Biochemist: The target is a protein-tyrosine-phosphatase from Gammaproteobacteria.

Target sequence: MSTESIKVLMVCLGNICRSPTAEVAFRNEVAKRKLEHLFDIDSAGTGTWHIGEKPDKRSRAAAALRNMDLDPLQARTMAPEDFHHFDYIFAMDAQNHSDLKAMEPNNAKSSVQLFLTWPNKADGQDGYQEVPDPYYSGEEGFELVLDLVEAASKDILDHIIDTHQLS

Starting minibinder sequence: MLEYEPKESELKNALKALIWKTKGQPGELKFAVEKADGKVAFVVFKANVKGEIKYYVVILDLEEDRATNIREYKTEEEVIEFLKKNAGL

The two are predicted to dock like this:
Amino acid sequence: MSTESIKVLMVCLGNICRSPTAEVAFRNEVAKRKLEHLFDIDSAGTGTWHIGEKPDKRSRAAAALRNMDLDPLQARTMAPEDFHHFDYIFAMDAQNHSDLKAMEPNNAKSSVQLFLTWPNKADGQDGYQEVPDPYYSGEEGFELVLDLVEAASKDILDHIIDTHQLS
Amino acid sequence: MLEYEPKESELKNALKALIWKTKGQPGELKFAVEKADGKVAFVVFKANVKGEIKYYVVILDLEEDRATNIREYKTEEEVIEFLKKNAGL
């Protein structure tokens, strides 16, 4: 009936490679299922020194070949309000998760989780429990990020649909 | 392993990332290594954070002269493993 949107935030350190890619992958998966009207999707970084930057050009180029448009995005840093606004906050790796938990206020309403292992994927996605930073992983790292975030986005959305009894 | 001496600006950028991560601890520079492509460096620090010794790897973009990531580890052995995997050792 009058249902508030489900608010999802993707987080890495810089918000220029991993989390913007995960944002668009998840948004695209939501769109494929015609659920755009039920979701608000964003990304952010735990660090502060990339604010206002576009995603890394290599991330943008690799994503574009898969019809994922990262060009409109600009990096931002986490704000305390995010822990009260978002229902789900997904960390790209364990150190991102640890940083988020350290920033989390005592009365936060959001659920802070690891992107590749939530809700119950002990082995993660294709044996990866963390989305590797492609910045230092070589050129193949950007394709790996895309593979992981697309696949995990499907599983995350399936679980959210079931939990919230959508569609 | 390609030993690397960070330029003054690069070290400043690495220290900013370290100070942010450690919430104010300056740390001790241990060493730096460069990837073979000359585009990325890894700067390793040791710091005492609230009585616990920790190791930090700051990843530098040498072309844009900026830090892009920082990793925290409990031991130097973990740092070496990270570098073997990611720095092309």
């Amino acid at each position: 009936m009058s249902t508030e949107s489900i608010k999802v935030l993707m987080v890495c350190l810089g918000n220029i490679c991993r989390s913007p890619t995960a944002e668009v992958a998840f948004r695209n998966e939501v769109a494929k299922r015609k659920l755009e009207h039920l979701f608000d999707i964003d990304s952010a970084g735990t660090g502060t020194w990339h604010i206002g930057e576009k995603p890394d050009k290599r991330s943008r180029a690799a994503a574009a070949l898969r019809n994922m448009d990262l060009d409109p995005l600009q990096a931002r840093t986490m704000a305390p309000e995010d822990f009260h606004h978002f229902d789900y906050i997904f960390a790209m790796d364990a150190q991102n998760h640890s940083d988020l938990k350290a920033m989390e206020p005592n009365n936060a309403k959001s659920s802070v989780q690891l992107f590749l292992t939530w809700p119950n994927k002990a082995d993660g996605q294709d044996g990866y429990q963390e989305v590797p930073d492609p910045y230092y992983s070589g050129e193949e790292g950007f394709e790996l990020v895309l593979d992981l975030v697309e696949a995990a986005s499907k599983d995350i959305l399936d679980h959210i649909i079931d939990t919230h009894q959508l569609s | 392993m390609l030993e690397y001496e960070p330029k003054e600006s690069e070290l400043k950028n690495a220290l900013k990332a370290l100070i942010w991560k450690t919430k104010g601890q300056p740390g001790e520079l241990k060493f730096a290594v460069e990837k073979a492509d000359g585009k990325v460096a890894f700067v390793v620090f040791k710091a005492n954070v609230k009585g616990e010794i920790k190791y930090y790897v700051v990843i530098l973009d040498l072309e844009e002269d900026r830090a892009t990531n920082i990793r925290e580890y409990k031991t130097e052995e973990e740092v070496i493993e990270f570098l073997k995997k990611n720095a092309g050792l």

Structural biologist: Every structure and every effect on binding we discuss is computed, not measured.

Biochemist: What does F42Q, in the binder's second strand, do?

Structural biologist: Predicted affinity is much lower. F42 rests against the target's Y136, and with glutamine there is no reliable model of the complex. The tyrosine ring probably needs a broad, nonpolar neighbor, which a flexible amide cannot supply. The starting design remains the parent sequence, the one each mutation is made on and compared with.

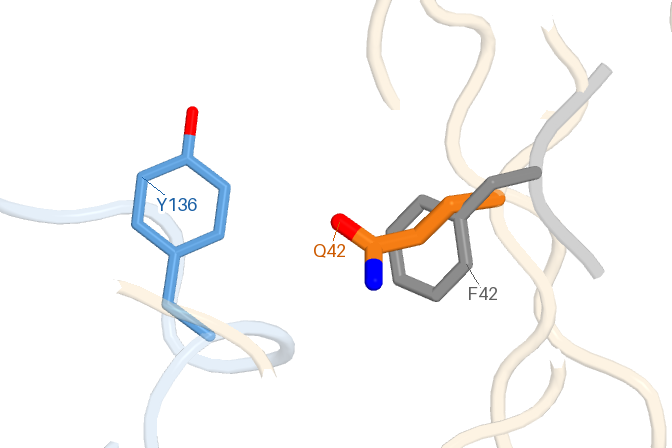
F42Q is shown with target Y136, with the old side chain gray, the new one orange and target residues blue. Dashes in these pictures mark polar contacts in a single prediction; some don't hold up in repeat predictions, and the text doesn't count them.

Biochemist: And I59K, in the third strand?

Structural biologist: That candidate ranks far worse. I59 also lies against the target's Y136, and lysine leaves the binder's placement uncertain. Burying a charge in a hydrophobic contact is a likely cause.

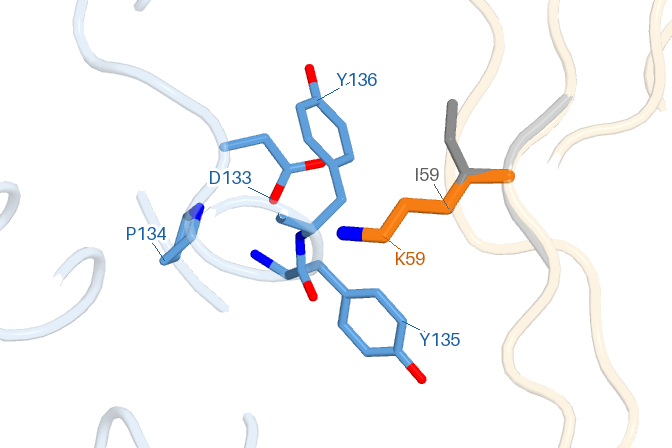
I59K, overlaid on the parent's pose, is shown with target D133, P134, Y135 and Y136.

Biochemist: How does E72H fare, in the fourth strand?

Structural biologist: It is expected to hurt badly. E72 hydrogen-bonds to the target's Q95, whereas the histidine version finds no convincing binding mode. That bond comes from the binder's backbone, which histidine also has, so it doesn't explain the loss.

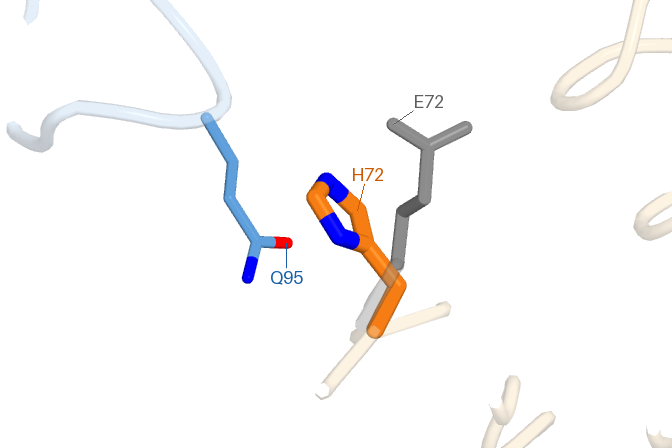
E72H is shown beside target Q95.

Biochemist: What about F82Y, in the second helix?

Structural biologist: Predicted affinity is lower. F82 sits against the target's Y136, and tyrosine trades that packing for a hydrogen bond to the same residue. Binder E64 also gains a salt bridge to target K57. I infer that nonpolar contact with Y136 is worth more here than those polar additions.

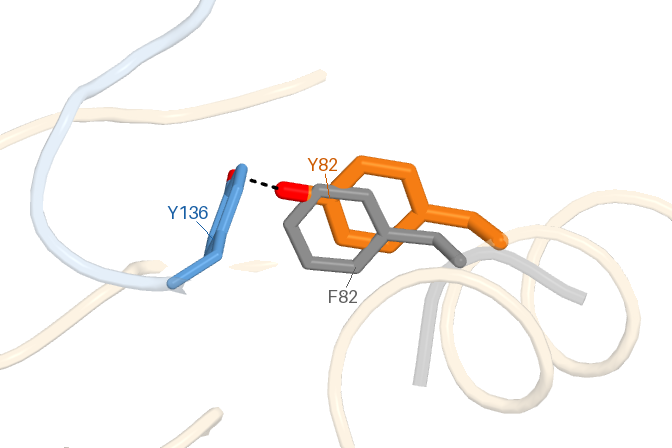
F82Y is shown with target Y136.

Biochemist: Suppose we make R71E, in the fourth strand.

Structural biologist: It ranks much worse. R71 forms a salt bridge with the target's D93 and leans on its Q95. Glutamate gives no dependable pose, plausibly because it turns attraction to D93 into repulsion.

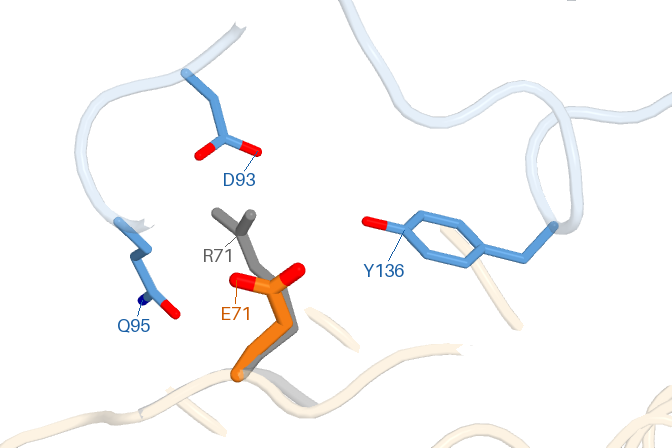
R71E, superimposed on the parent's pose, is shown with target D93, Q95 and Y136.

Biochemist: What happens with N69H, on the same strand?

Structural biologist: Predicted affinity is far lower. N69 hydrogen-bonds to the target's D133, and with histidine the docking becomes unreliable. Histidine can form hydrogen bonds too, but its ring may not reproduce the size and geometry of asparagine's amide.

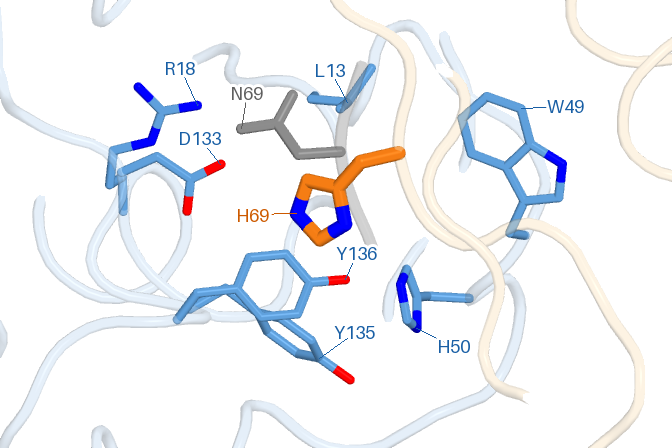
N69H is shown among target L13, R18, W49, H50, D133, Y135 and Y136.

Biochemist: And Y73L, further along that strand?

Structural biologist: That is expected to hurt. Y73 only grazes the target's Q95, and leucine makes no lasting contact with the target. Elsewhere, binder N69 settles against target D133, and binder D61 pairs with target R58 but also nears the like-charged D56. So slight a direct contact hardly explains the drop. The tyrosine may help hold its strand in place.

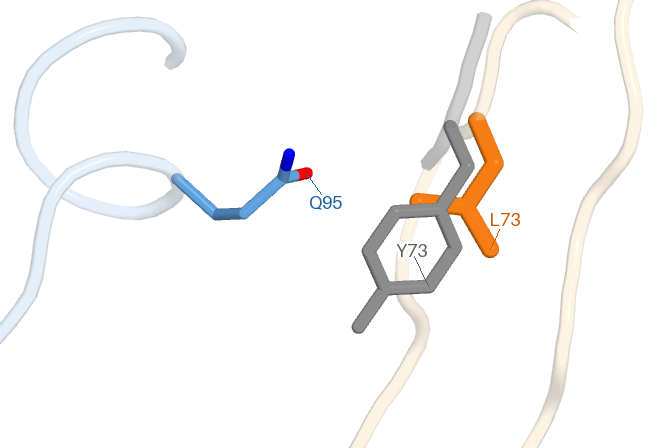
Y73L is shown near target Q95.

Biochemist: How does E72D compare with the parent sequence?

Structural biologist: It ranks worse. The backbone hydrogen bond to the target's Q95 fades to a glancing contact, and binder R71 loses its salt bridge to target D93. There are gains: binder W20 hydrogen-bonds to the backbone of target T46 and touches D99, while binder A67 meets target W49. These apparently fall short of compensating. Since aspartate keeps the charge, glutamate's length seems to matter.

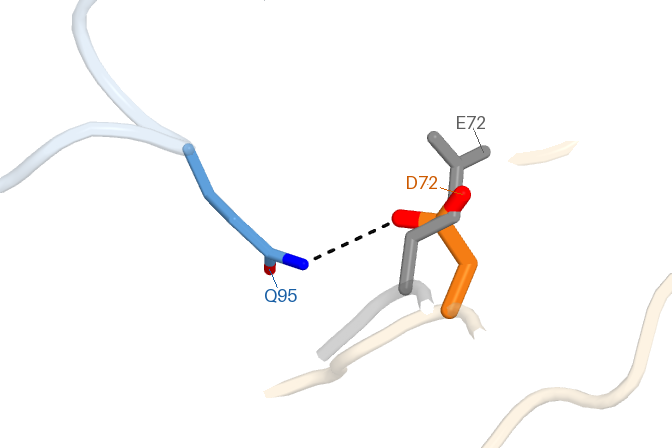
E72D is shown with target Q95.

Biochemist: What does Y73S give?

Structural biologist: A lower predicted affinity. Serine gives up the tyrosine's faint touch on target Q95, and binder R71 lets go of both D93 and Q95. Binder W20 gains a hydrogen bond to target T46's backbone, and binder D61 again sits near target R58 and D56. Neither leucine's greasiness nor serine's hydroxyl replaces tyrosine, which suggests a supporting role for the ring.

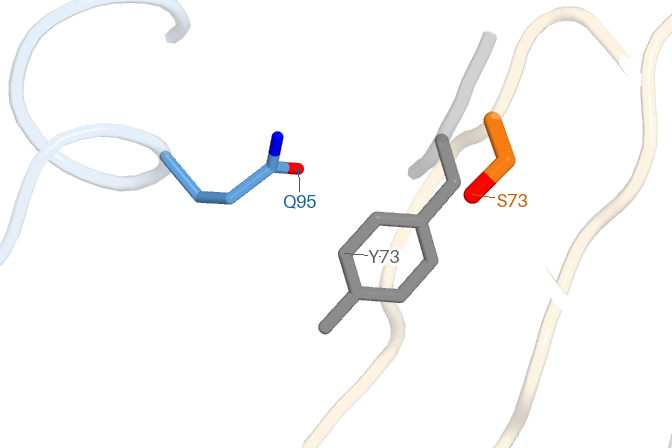
Y73S is shown near target Q95.

Biochemist: And N69L?

Structural biologist: It is expected to hurt severely, and no trustworthy complex emerges. Leucine is close to asparagine in size, but its side chain cannot hydrogen-bond to the target's D133. Taken with histidine, this suggests the site needs both the right shape and the right polar group.

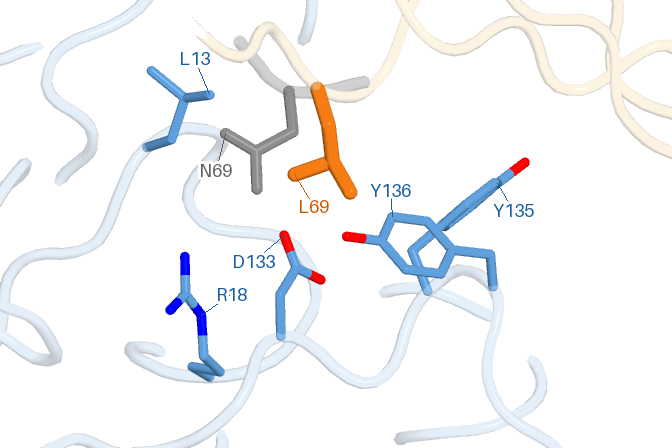
N69L is shown with target L13, R18, D133, Y135 and Y136.

Biochemist: What about its neighbor, with T68K?

Structural biologist: This candidate ranks far worse. T68 nestles against the target's Y135, while lysine leaves the binding mode unresolved. Threonine is compact and its branched shape suits a strand, so a long, charged replacement may simply not fit.

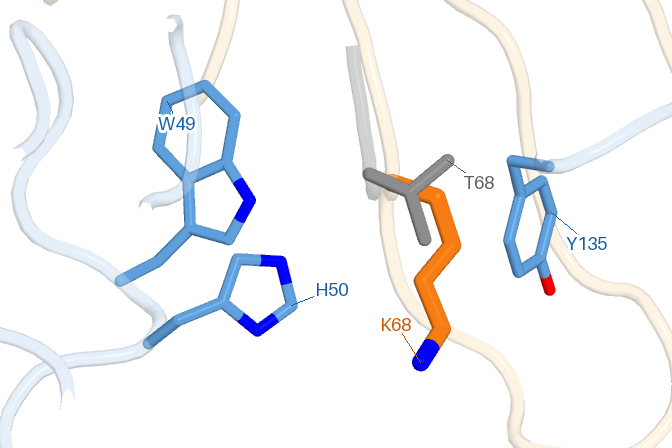
T68K is shown with target W49, H50 and Y135.

Biochemist: How about A67M, also in the fourth strand?

Structural biologist: Predicted affinity is higher. A67 uses its backbone to hydrogen-bond to the target's W49. M67 instead lies against W49, and its backbone bonds to target H50. The flexible, nonpolar side chain probably covers tryptophan surface that alanine is too short to reach. This candidate becomes the parent sequence.

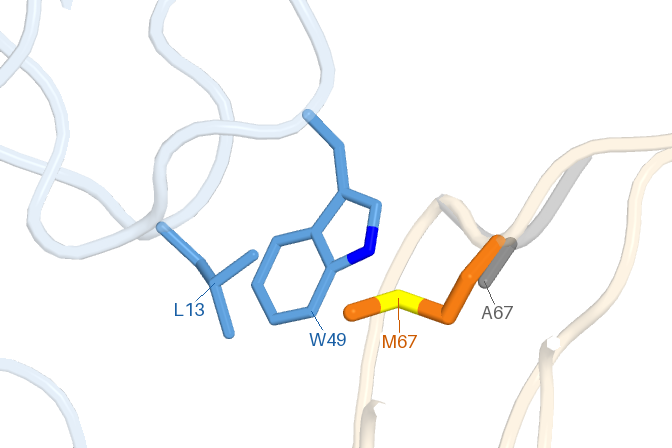
A67M is shown with target L13 and W49.

Biochemist: On that background, what does E72L do?

Structural biologist: It ranks much worse. Where glutamate's backbone bonds to the target's Q95, leucine yields no credible pose. Histidine, aspartate and leucine all fall short, so glutamate's length and charge together may help position this strand, though the contacts don't show how.

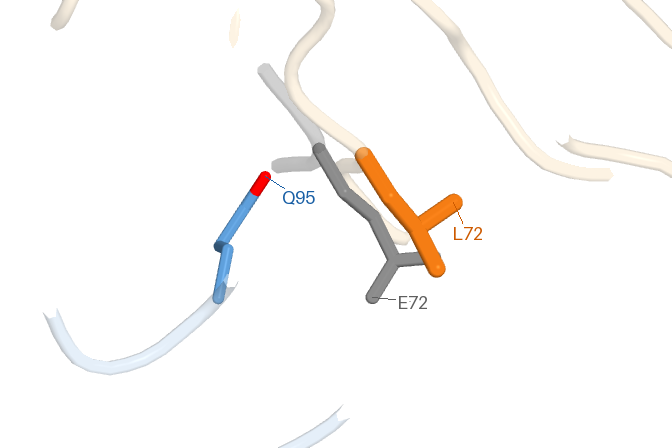
E72L is shown beside target Q95.

Biochemist: And D61M, in the third strand?

Structural biologist: Expect it to hurt greatly. D61 both hydrogen-bonds to the target's Y135 and rests against it, and with methionine the binder cannot be placed with confidence. Methionine could offer packing, but it is longer and a poor hydrogen-bond acceptor, which may be why it cannot stand in.

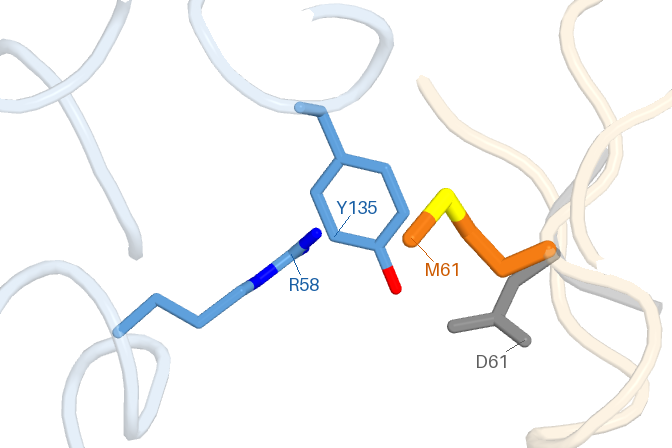
D61M, laid over the parent's pose, is shown with target R58 and Y135.

Biochemist: What comes of K35V, in the first strand?

Structural biologist: It ranks better. K35 touches the target's Y136 and hydrogen-bonds to its backbone, whereas valine only brushes that residue. However, binder V40 now meets target Y135 and Y136, and binder M67 reaches target L13. A short, strand-favoring residue may let the sheet sit more snugly, outweighing the lost bond. K35V joins A67M in the parent sequence.

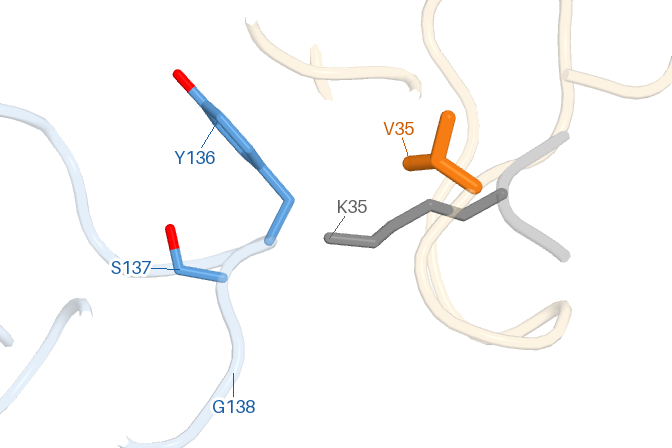
K35V is shown with target Y136, S137 and G138.

Biochemist: What about W20Y, in the first helix?

Structural biologist: Predicted affinity is much lower. W20 spreads across the target's L13, T46, G47 and W49, and tyrosine keeps only W49. Binder N69 picks up contact with L13, apparently to little avail. A single ring seems too small for the surface that tryptophan covers.

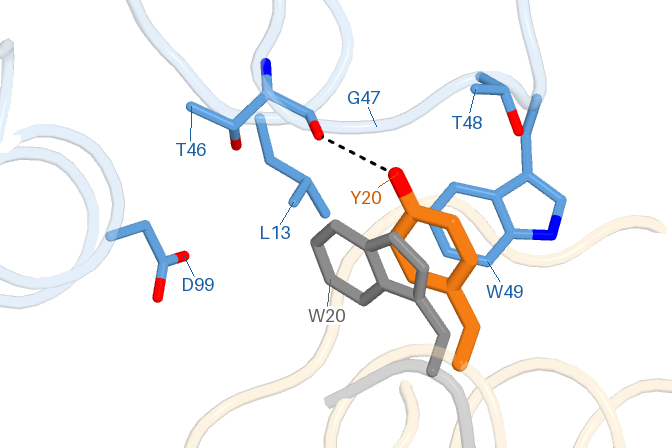
W20Y is shown with target L13, T46, G47, T48, W49 and D99.

Biochemist: And N69D?

Structural biologist: It is expected to hurt substantially. Aspartate touches the target's L13, but the hydrogen bond to D133 gives way to two negative charges close together. The shape barely changes, so repulsion and loss of the donor are the likely causes. All three replacements point to a need for a small, neutral hydrogen-bond donor.

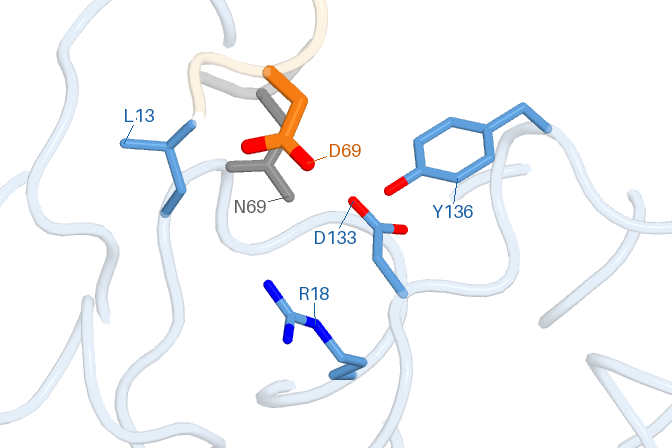
N69D is shown with target L13, R18, D133 and Y136.

Biochemist: Which design comes out best overall?

Structural biologist: The one carrying A67M and K35V. It ranks far better than the start, and its interface is modelled with confidence.

Final sequence: MLEYEPKESELKNALKALIWKTKGQPGELKFAVEVADGKVAFVVFKANVKGEIKYYVVILDLEEDRMTNIREYKTEEEVIEFLKKNAGL

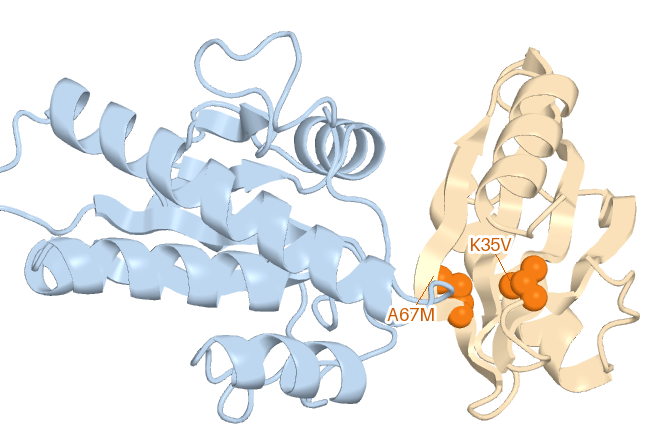
The whole final complex is shown with the target pale blue, the binder pale orange and the side chains that differ from the start as orange spheres.

Biochemist: So what does this target want from a binder?

Structural biologist: The predictions favor nonpolar cover for two loop surfaces. The target's L13, T46, G47 and W49 take a large aromatic, binder W20, with M67 adding contact on L13 and W49. The target's Y136 is surrounded by binder V40, F42, I59, F82 and N86. Hydrophobic side chains are preferred at 42, 59 and 82, and valine beats lysine at 35. Target Y135 is met by binder V40, a compact T68 and the hydrogen-bonding D61.

Around these, the predictions favor closely matched polar partners: a neutral amide at binder position 69 for target D133, and a positive R71 for D93. Binder K21 and R66 also form salt bridges with target D99 and E53, though neither is varied here. E72 and Y73, near target Q95, are best kept, even though their side chains' roles are unclear.

Avoid added polarity against Y136, long replacements at 61 or 68, a smaller ring at 20, and negative charge facing D93 or D133. A new hydrogen bond or salt bridge does not by itself mean higher predicted affinity, and both favorable mutations here come with added nonpolar packing.